Side-chain replacements in a minibinder against an Ilyonectria ABM domain-containing protein

The starting design is an 85-residue minibinder that rests its fourth helix against the target, an ABM domain-containing protein from Ilyonectria. All structures and binding outcomes here are computed predictions, and none comes from an assay.

Target sequence: MGIELPPIPEGEFIIIGTVYAKPEYLEEIKHLMRRSLQLAESEPGVLDLVVSYHPDEPTTFYAYERYTGREAYEKHTASKEFLEFSNCDFFARPPFIKVTQKI

Starting binder sequence: SLNLEGLSLDEQASVVEEALLAEPTVEGKQRLLRRLAEIYRELGAEEAVATAEEFLRRIEEARDDPGLARVLARMAINQMRSQAQ

Predicted structure:
């Protein structure tokens, strides 16, 4: 069973994402995100991976992810760390994902 | 040191679930998850018992990451509750 991937341009690209956490599982989903961030530090194809939030809206997180290419994205998203995050039951609603390219 | 005497099976599950999340050690989490599986077996929730066995293995694999072990315990509880409905 294959995973549906967003349309990815050739070469370097950027994912802009929003994660919506259920308030009652906030610490759990943050831990899963931190594990993915730590994994990315060891992946040369992940050029940037930053997750941020506004303190007044603590259940909404914004991701900026820059990859050298499709192969790097597929490696990161096939990792056990990412799959544990993406398959968890802690989302208030589906994450929003936009594939973009630097001008 | 859990006292389940006099509680319904549903009440017993809730007490064990709370203890499972509070348990700091992997061994203790696994012991409590096994006890939770026994309660769900008596409730007739065979799917929940299978889920508990899967999460026992995943918690063992997370031995060096206590935060992940806690996440896995929460996932197990949520999934087992859903399967028992």
């Amino acid at each position: 069973m294959g995973i549906e991937l967003p349309p990815i341009p050739e070469g370097e690209f950027i994912i802009i994402g929003t994660v919506y956490a259920k308030p009652e599982y906030l610490e759990e989903i943050k831990h899963l995100m931190r594990r993915s961030l730590q994994l990315a530090e060891s992946e040369p194809g992940v050029l940037d991976l930053v997750v941020s939030y506004h303190p007044d809206e603590p259940t909404t997180f914004y991701a900026y992810e820059r990859y050298t290419g499709r192969e790097a994205y597929e490696k990161h998203t096939a990792s056990k760390e990412f799959l544990e995050f993406s398959n968890c039951d802690f989302f208030a609603r589906p994450p929003f994902i936009k594939v973009t390219q630097k001008i | 040191s859990l006292n389940l005497e006099g509680l319904s099976l549903d009440e017993q599950a809730s007490v064990v679930e709370e203890a499972l999340l509070a348990e700091p050690t992997v061994e203790g989490k696994q012991r409590l998850l096994r006890r939770l599986a026994e309660i769900y077996r008596e409730l007739g929730a065979e799917e929940a018992v299978a889920t508990a066995e899967e999460f026992l293995r995943r918690i063992e694999e997370a031995r060096d990451d206590p935060g992940l072990a806690r996440v896995l315990a929460r996932m197990a509880i949520n999934q087992m509750r859903s399967q028992a409905q």

Binder V71 sits centrally among target E28, H31, L32 and F90, and binder R74 and M75 also lean on F90. Around them, binder R70 and R74 pair with target E28, binder N78 hydrogen-bonds to target Y25, and binder D65 and L68 meet target H31 and R35. Each candidate makes replacements in the baseline, the best binder so far, which is initially this design.

1. Is G67T/V71Y likely to make the binder stickier? On helix 4, G67 grazes target H31, while V71 nestles among target E28, H31, L32 and F90. Result: No, likely far less sticky. The candidate has no dependable pose. Tyrosine may be too large for the central site, though the added side chain at 67 could also interfere.

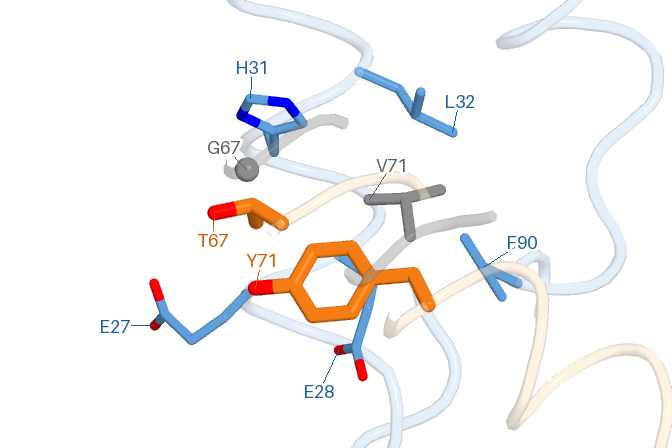
V71Y and G67T are shown with target E27, E28, H31, L32 and F90, with old side chains gray, new ones orange and target residues blue. Each close-up shows one of several predicted models, with close polar atoms joined by dashes; a bond that most other predictions lack is treated as absent in the text.

2. Is binding predicted to be better or worse with V71L/R74K? V71 fills the central site, and R74 lies against target Y25 and F90 while forming a salt bridge with target E28. Result: Far worse, with no trustworthy placement. Both replacements preserve chemical class, so shape or reach may be the problem, but their effects cannot be separated.

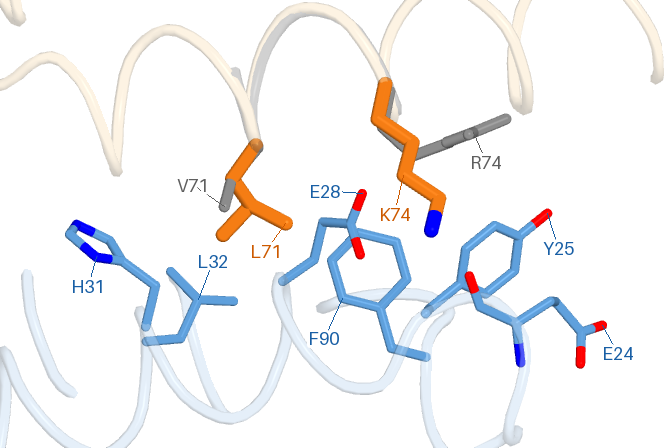
V71L and R74K, laid onto the baseline's pose, appear with target E24, Y25, E28, H31, L32 and F90.

3. Does L68I/R74W strengthen or weaken the modelled complex? L68, on helix 4, touches target R35 and makes a backbone hydrogen bond to target H31, while R74 meets target Y25, E28 and F90. Result: Weakens it greatly, leaving the pose uncertain. Tryptophan adds bulk and removes a charge, and isoleucine branches close to the backbone; either might spoil the fit.

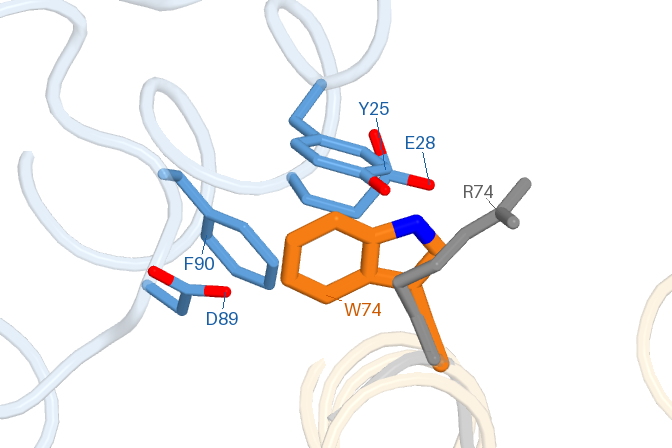
R74W, laid onto the baseline's pose, appears with target Y25, E28, D89 and F90.

4. Would you expect V71W/M75F to loosen the binder's hold? V71 occupies the central site, and M75, one helical turn along, rests on target C88 and F90. Result: Yes, the predicted hold loosens sharply, and no reliable arrangement emerges. This hydrophobic patch may lack room for two large, rigid rings.

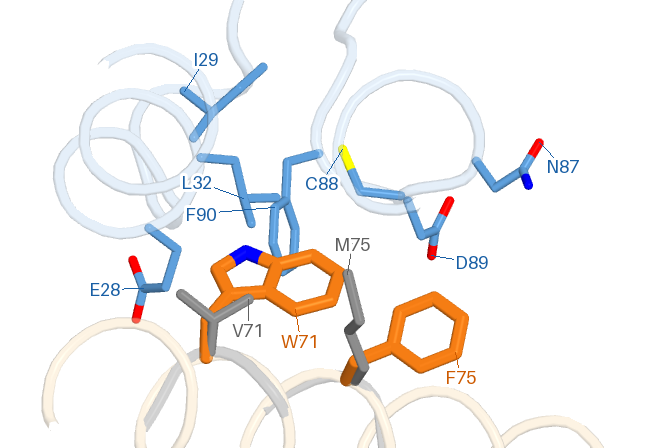
V71W and M75F, laid onto the baseline's pose, appear with target E28, I29, L32, N87, C88, D89 and F90.

5. Is D65L/G67V likely to make the binder stickier? D65, in the loop before helix 4, hydrogen-bonds to target H31 and pairs with target R35, while G67 only brushes H31. Result: No, likely much less sticky, with no settled pose. Leucine cannot make aspartate's polar contacts, and valine may crowd the target histidine.

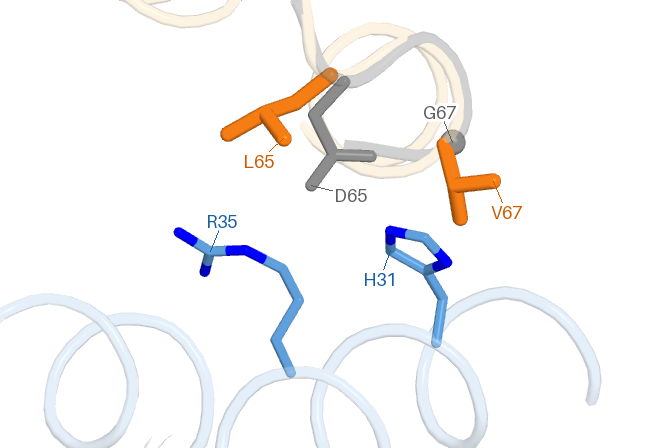
D65L and G67V, laid onto the baseline's pose, appear with target H31 and R35.

6. Does L68I/R70Y leave predicted binding better or worse than the baseline's? L68 contacts target H31 and R35, and R70, also on helix 4, forms a salt bridge with target E28. Result: Far worse, and the binder cannot be placed with confidence. Losing the charge pair is a plausible cause, although L68I has now appeared in two large setbacks.

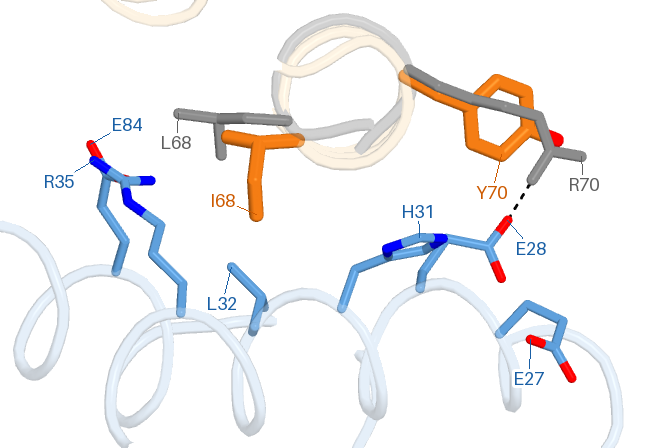
L68I and R70Y are shown with target E27, E28, H31, L32, R35 and E84.

7. Does L68T/R74Q strengthen or weaken the modelled complex? L68 lies by target H31 and R35, and R74 spans target Y25, E28 and F90. Result: Strengthens it, and both replacements enter the baseline. T68 keeps the backbone bond and adds hydrogen bonds to target H31 and R35. Q74 stays against target Y25 and F90 without the salt bridge. Binder N78 gains packing and a hydrogen bond with target D89, while binder D65 loses its bonds to target H31 and R35. Threonine's hydroxyl probably suits this polar edge, though either replacement could be responsible.

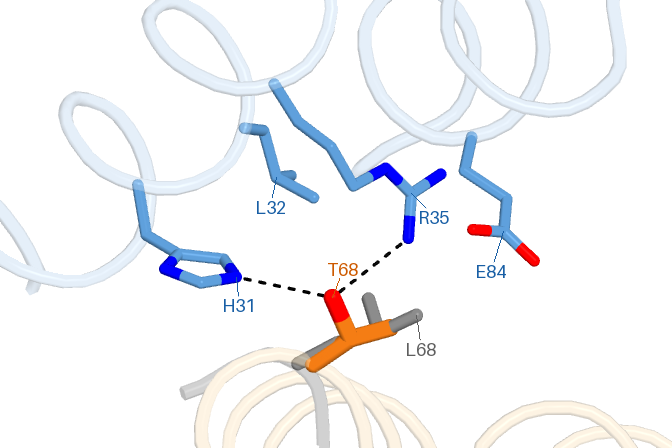
L68T is shown with target H31, L32, R35 and E84.

8. Would you expect R35Q/S82R to loosen the hold? Neither the binder's own R35, on helix 2, nor its S82, on helix 4, makes consistent contact with the target. Result: No, the predicted hold is about unchanged, so the baseline stays. R82 forms a salt bridge with target D89, but a peripheral charge pair may gain little where water competes for both partners.

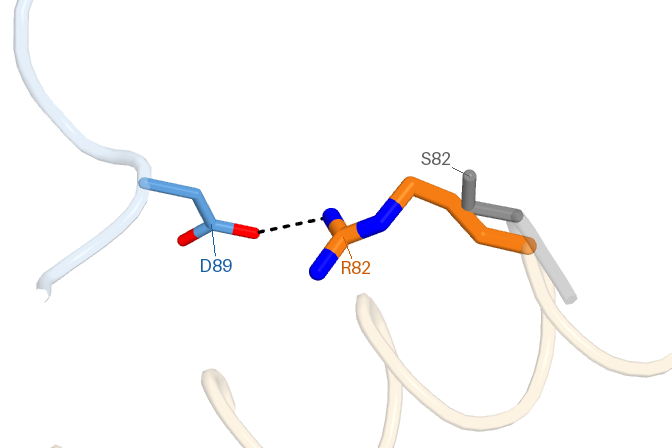
S82R is shown with target D89.

9. Is M80F/S82R likely to make the binder stickier? M80 and S82 lie late in helix 4, without lasting target contacts. Result: No, likely about unchanged, and neither replacement is kept. F80 does not engage the target, while R82 both touches and pairs with target D89. This again suggests that the extra salt bridge is worth little.

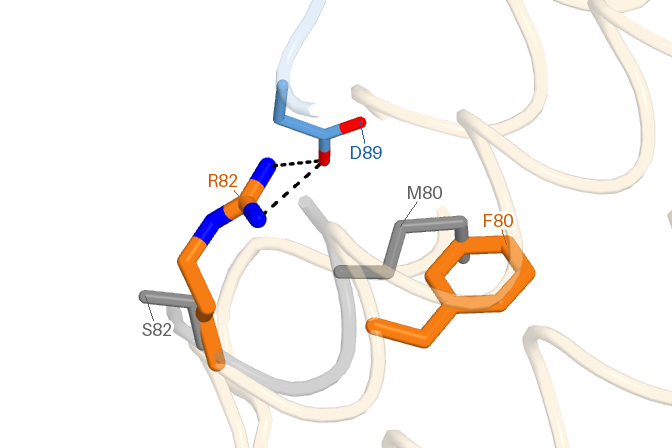
S82R and M80F are shown with target D89.

10. Is binding predicted to be better or worse with R58Y/M75I? R58, on helix 3, pairs with target E84, and M75 rests on target C88 and F90. Result: Far worse, with no credible pose. Branched isoleucine may fit less readily than flexible methionine, and the loss of arginine's charge could contribute.

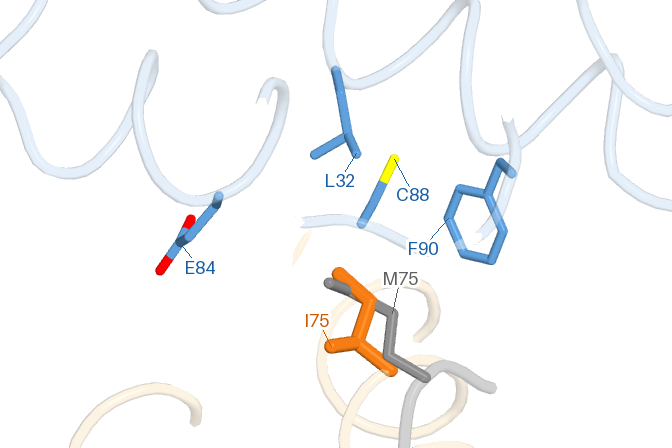
M75I is shown with target L32, E84, C88 and F90.

11. Does E61F/T68V strengthen or weaken the modelled complex? E61, on helix 3, just reaches target K80, and T68 hydrogen-bonds to target H31 and R35. Result: Weakens it greatly. The binder adopts a different pose, with F61 against target E71, E74 and K75, and V68 against target K80. Valine resembles threonine without the hydroxyl, so an anchor may be lost, or the new phenylalanine may favor another surface.

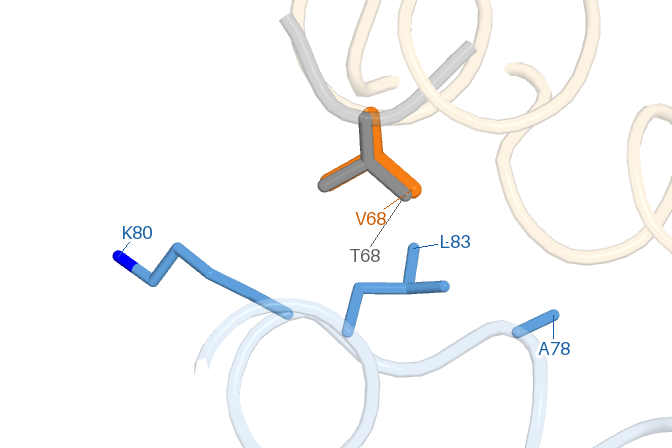
T68V is shown with target A78, K80 and L83, with the baseline binder laid onto the candidate's pose.

12. Would you expect G67N/L72S to loosen the hold? G67 lightly touches target H31, and L72, also on helix 4, skims target E84. Result: Yes, the predicted hold is far looser, and the placement is unresolved. Position 67 may have little room for a side chain, while serine could reduce helix stability or packing within the binder.

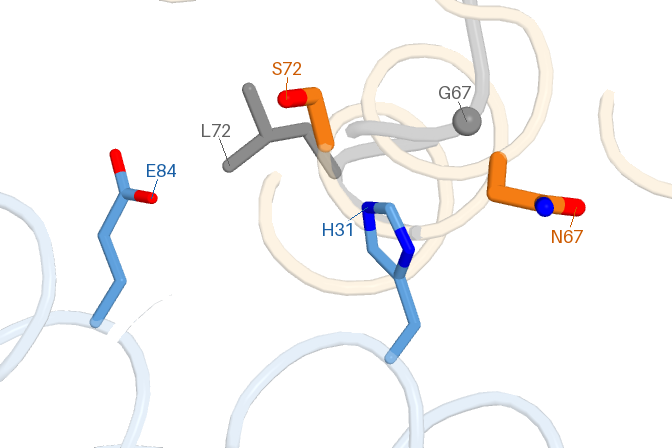
G67N and L72S are shown with target H31 and E84.

13. Is L72Y/Q74I likely to make the binder stickier? L72 has only glancing contact with target E84, and Q74 lies on target Y25 and F90. Result: Yes, likely stickier, and both replacements join the baseline. Y72 presses against target E84 and hydrogen-bonds to it, while I74 contacts target Y25, E28 and F90. Three contacts go: binder R58's salt bridge to target E84, binder V71's packing with target H31, and binder N78's hydrogen bond to target D89. Tyrosine's reach and isoleucine's nonpolar fit against the rings may together outweigh those losses.

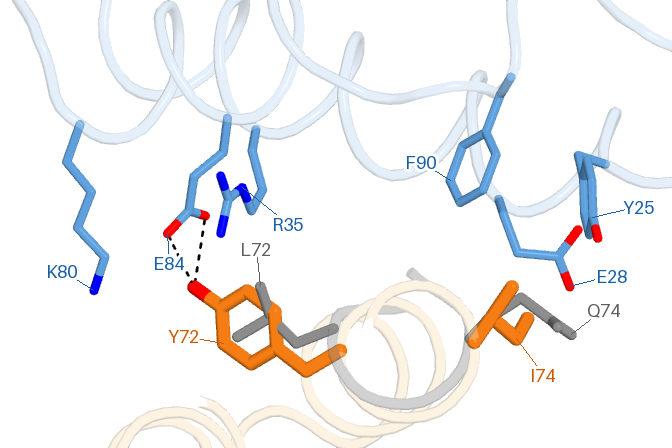
Q74I and L72Y are shown with target Y25, E28, R35, K80, E84 and F90.

14. Does Y72H/N78L leave predicted binding better or worse? On helix 4, Y72 hydrogen-bonds to target E84 and N78 to target Y25. Result: Neither; binding looks about equal, and the baseline stands. H72 and L78 touch the same partners without those hydrogen bonds, and a baseline salt bridge between binder E61 and target K80 disappears. Packing may compensate for the missing polar contacts.

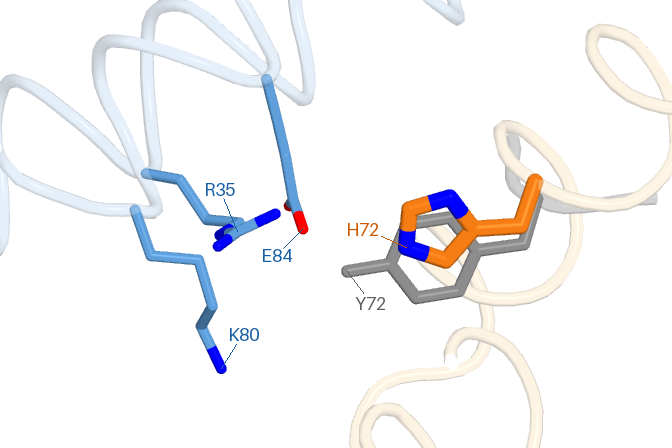
Y72H is shown with target R35, K80 and E84.

15. Does D65S/N78K strengthen or weaken the modelled complex? Loop residue D65 now only brushes target H31 and R35, while N78 bonds to target Y25. Result: Does neither, so the replacements are dropped. S65 grazes target H31. K78 lies against target Y25 and D89 and forms a salt bridge with the latter, but repulsion from nearby target K22 may cancel any benefit.

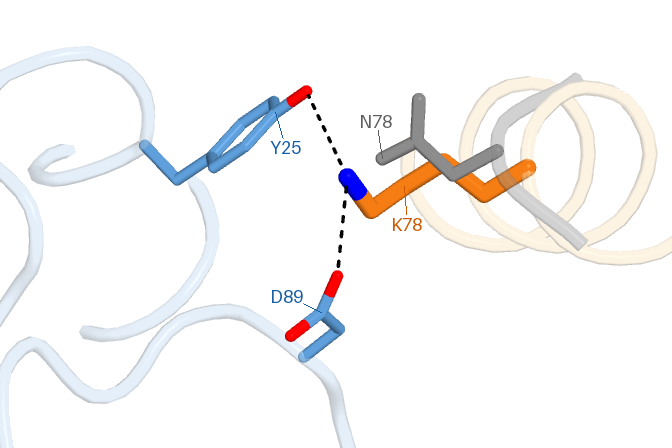
N78K is shown with target Y25 and D89.

16. Would you expect V71A/I74R to loosen the hold? V71 sits against target E28, L32 and F90, and I74 against target Y25, E28 and F90. Result: Yes, the predicted hold loosens greatly, with no convincing pose. Alanine probably leaves the central site underfilled. Arginine at 74 is compatible with the starting pose, but giving up isoleucine may add to the loss.

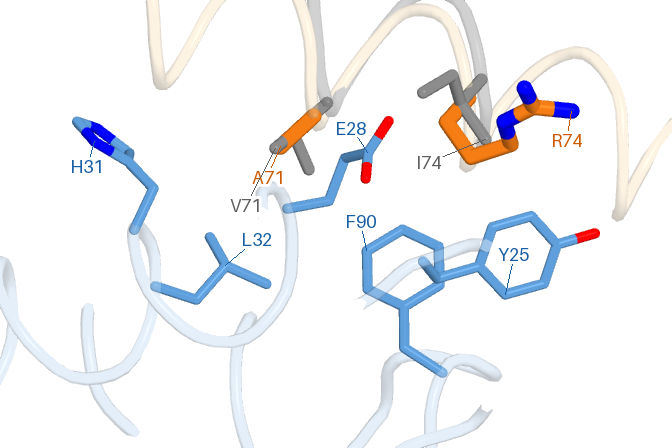
I74R and V71A are shown with target Y25, E28, H31, L32 and F90.

17. Is R70K/I74M likely to make the binder stickier? R70 pairs with target E28, and I74 touches target Y25, E28 and F90. Result: No, likely less sticky. K70 scarcely reaches target E28, and M74 keeps only target Y25 and F90. Binder V71 and N78 gain packing with target H31 and Y25, respectively, which apparently does not offset the reduced contact with E28.

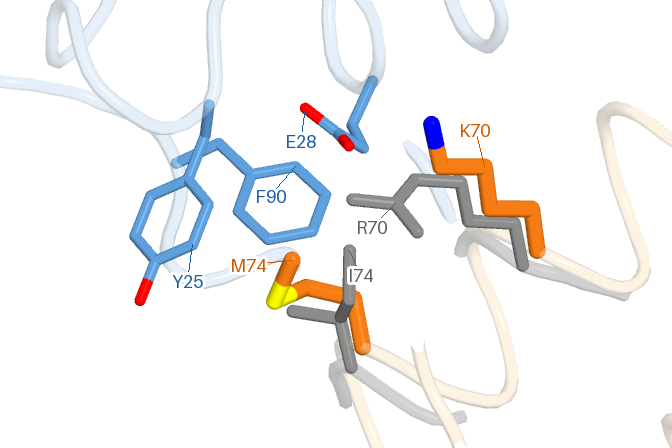
I74M and R70K are shown with target Y25, E28 and F90.

The best design overall is candidate 13, which carries L68T/L72Y/R74I relative to the start. It is predicted to bind far better than the starting design, and its interface is modelled with confidence.

Final binder sequence: SLNLEGLSLDEQASVVEEALLAEPTVEGKQRLLRRLAEIYRELGAEEAVATAEEFLRRIEEARDDPGTARVYAIMAINQMRSQAQ

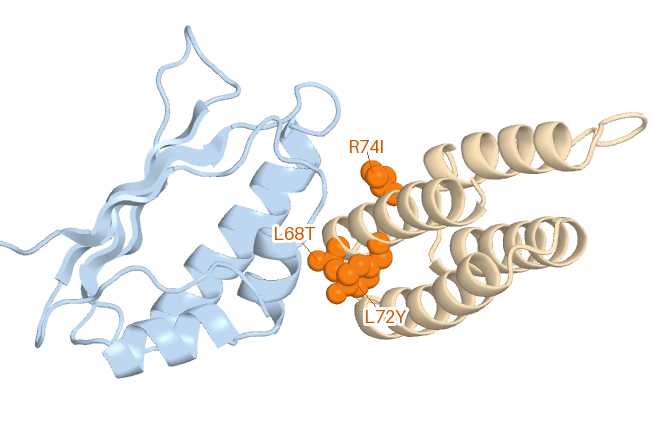
The whole final complex is shown with the target pale blue, the binder pale orange and the side chains that differ from the start as orange spheres.

What does this target want from a binder? The predictions favor a helix with a closely fitted nonpolar center: binder V71 against target L32 and F90, I74 against target Y25 and F90, and M75 against target C88 and F90. Around it they favor polar partners: a small hydroxyl side chain at binder 68 for target H31, arginine at 70 for target E28, and a polar ring at 72 for target E84. Binder E61 and N78 add contacts with target K80 and Y25, though these particular bonds seem dispensable.

The predictions argue against enlarging or shrinking binder V71, replacing G67, putting isoleucine or valine at 68, or exchanging R70 or M75 for the residues tried. Extra salt bridges to target D89 bring no clear predicted gain. Because every candidate pairs two replacements, these preferences for individual positions remain inferences.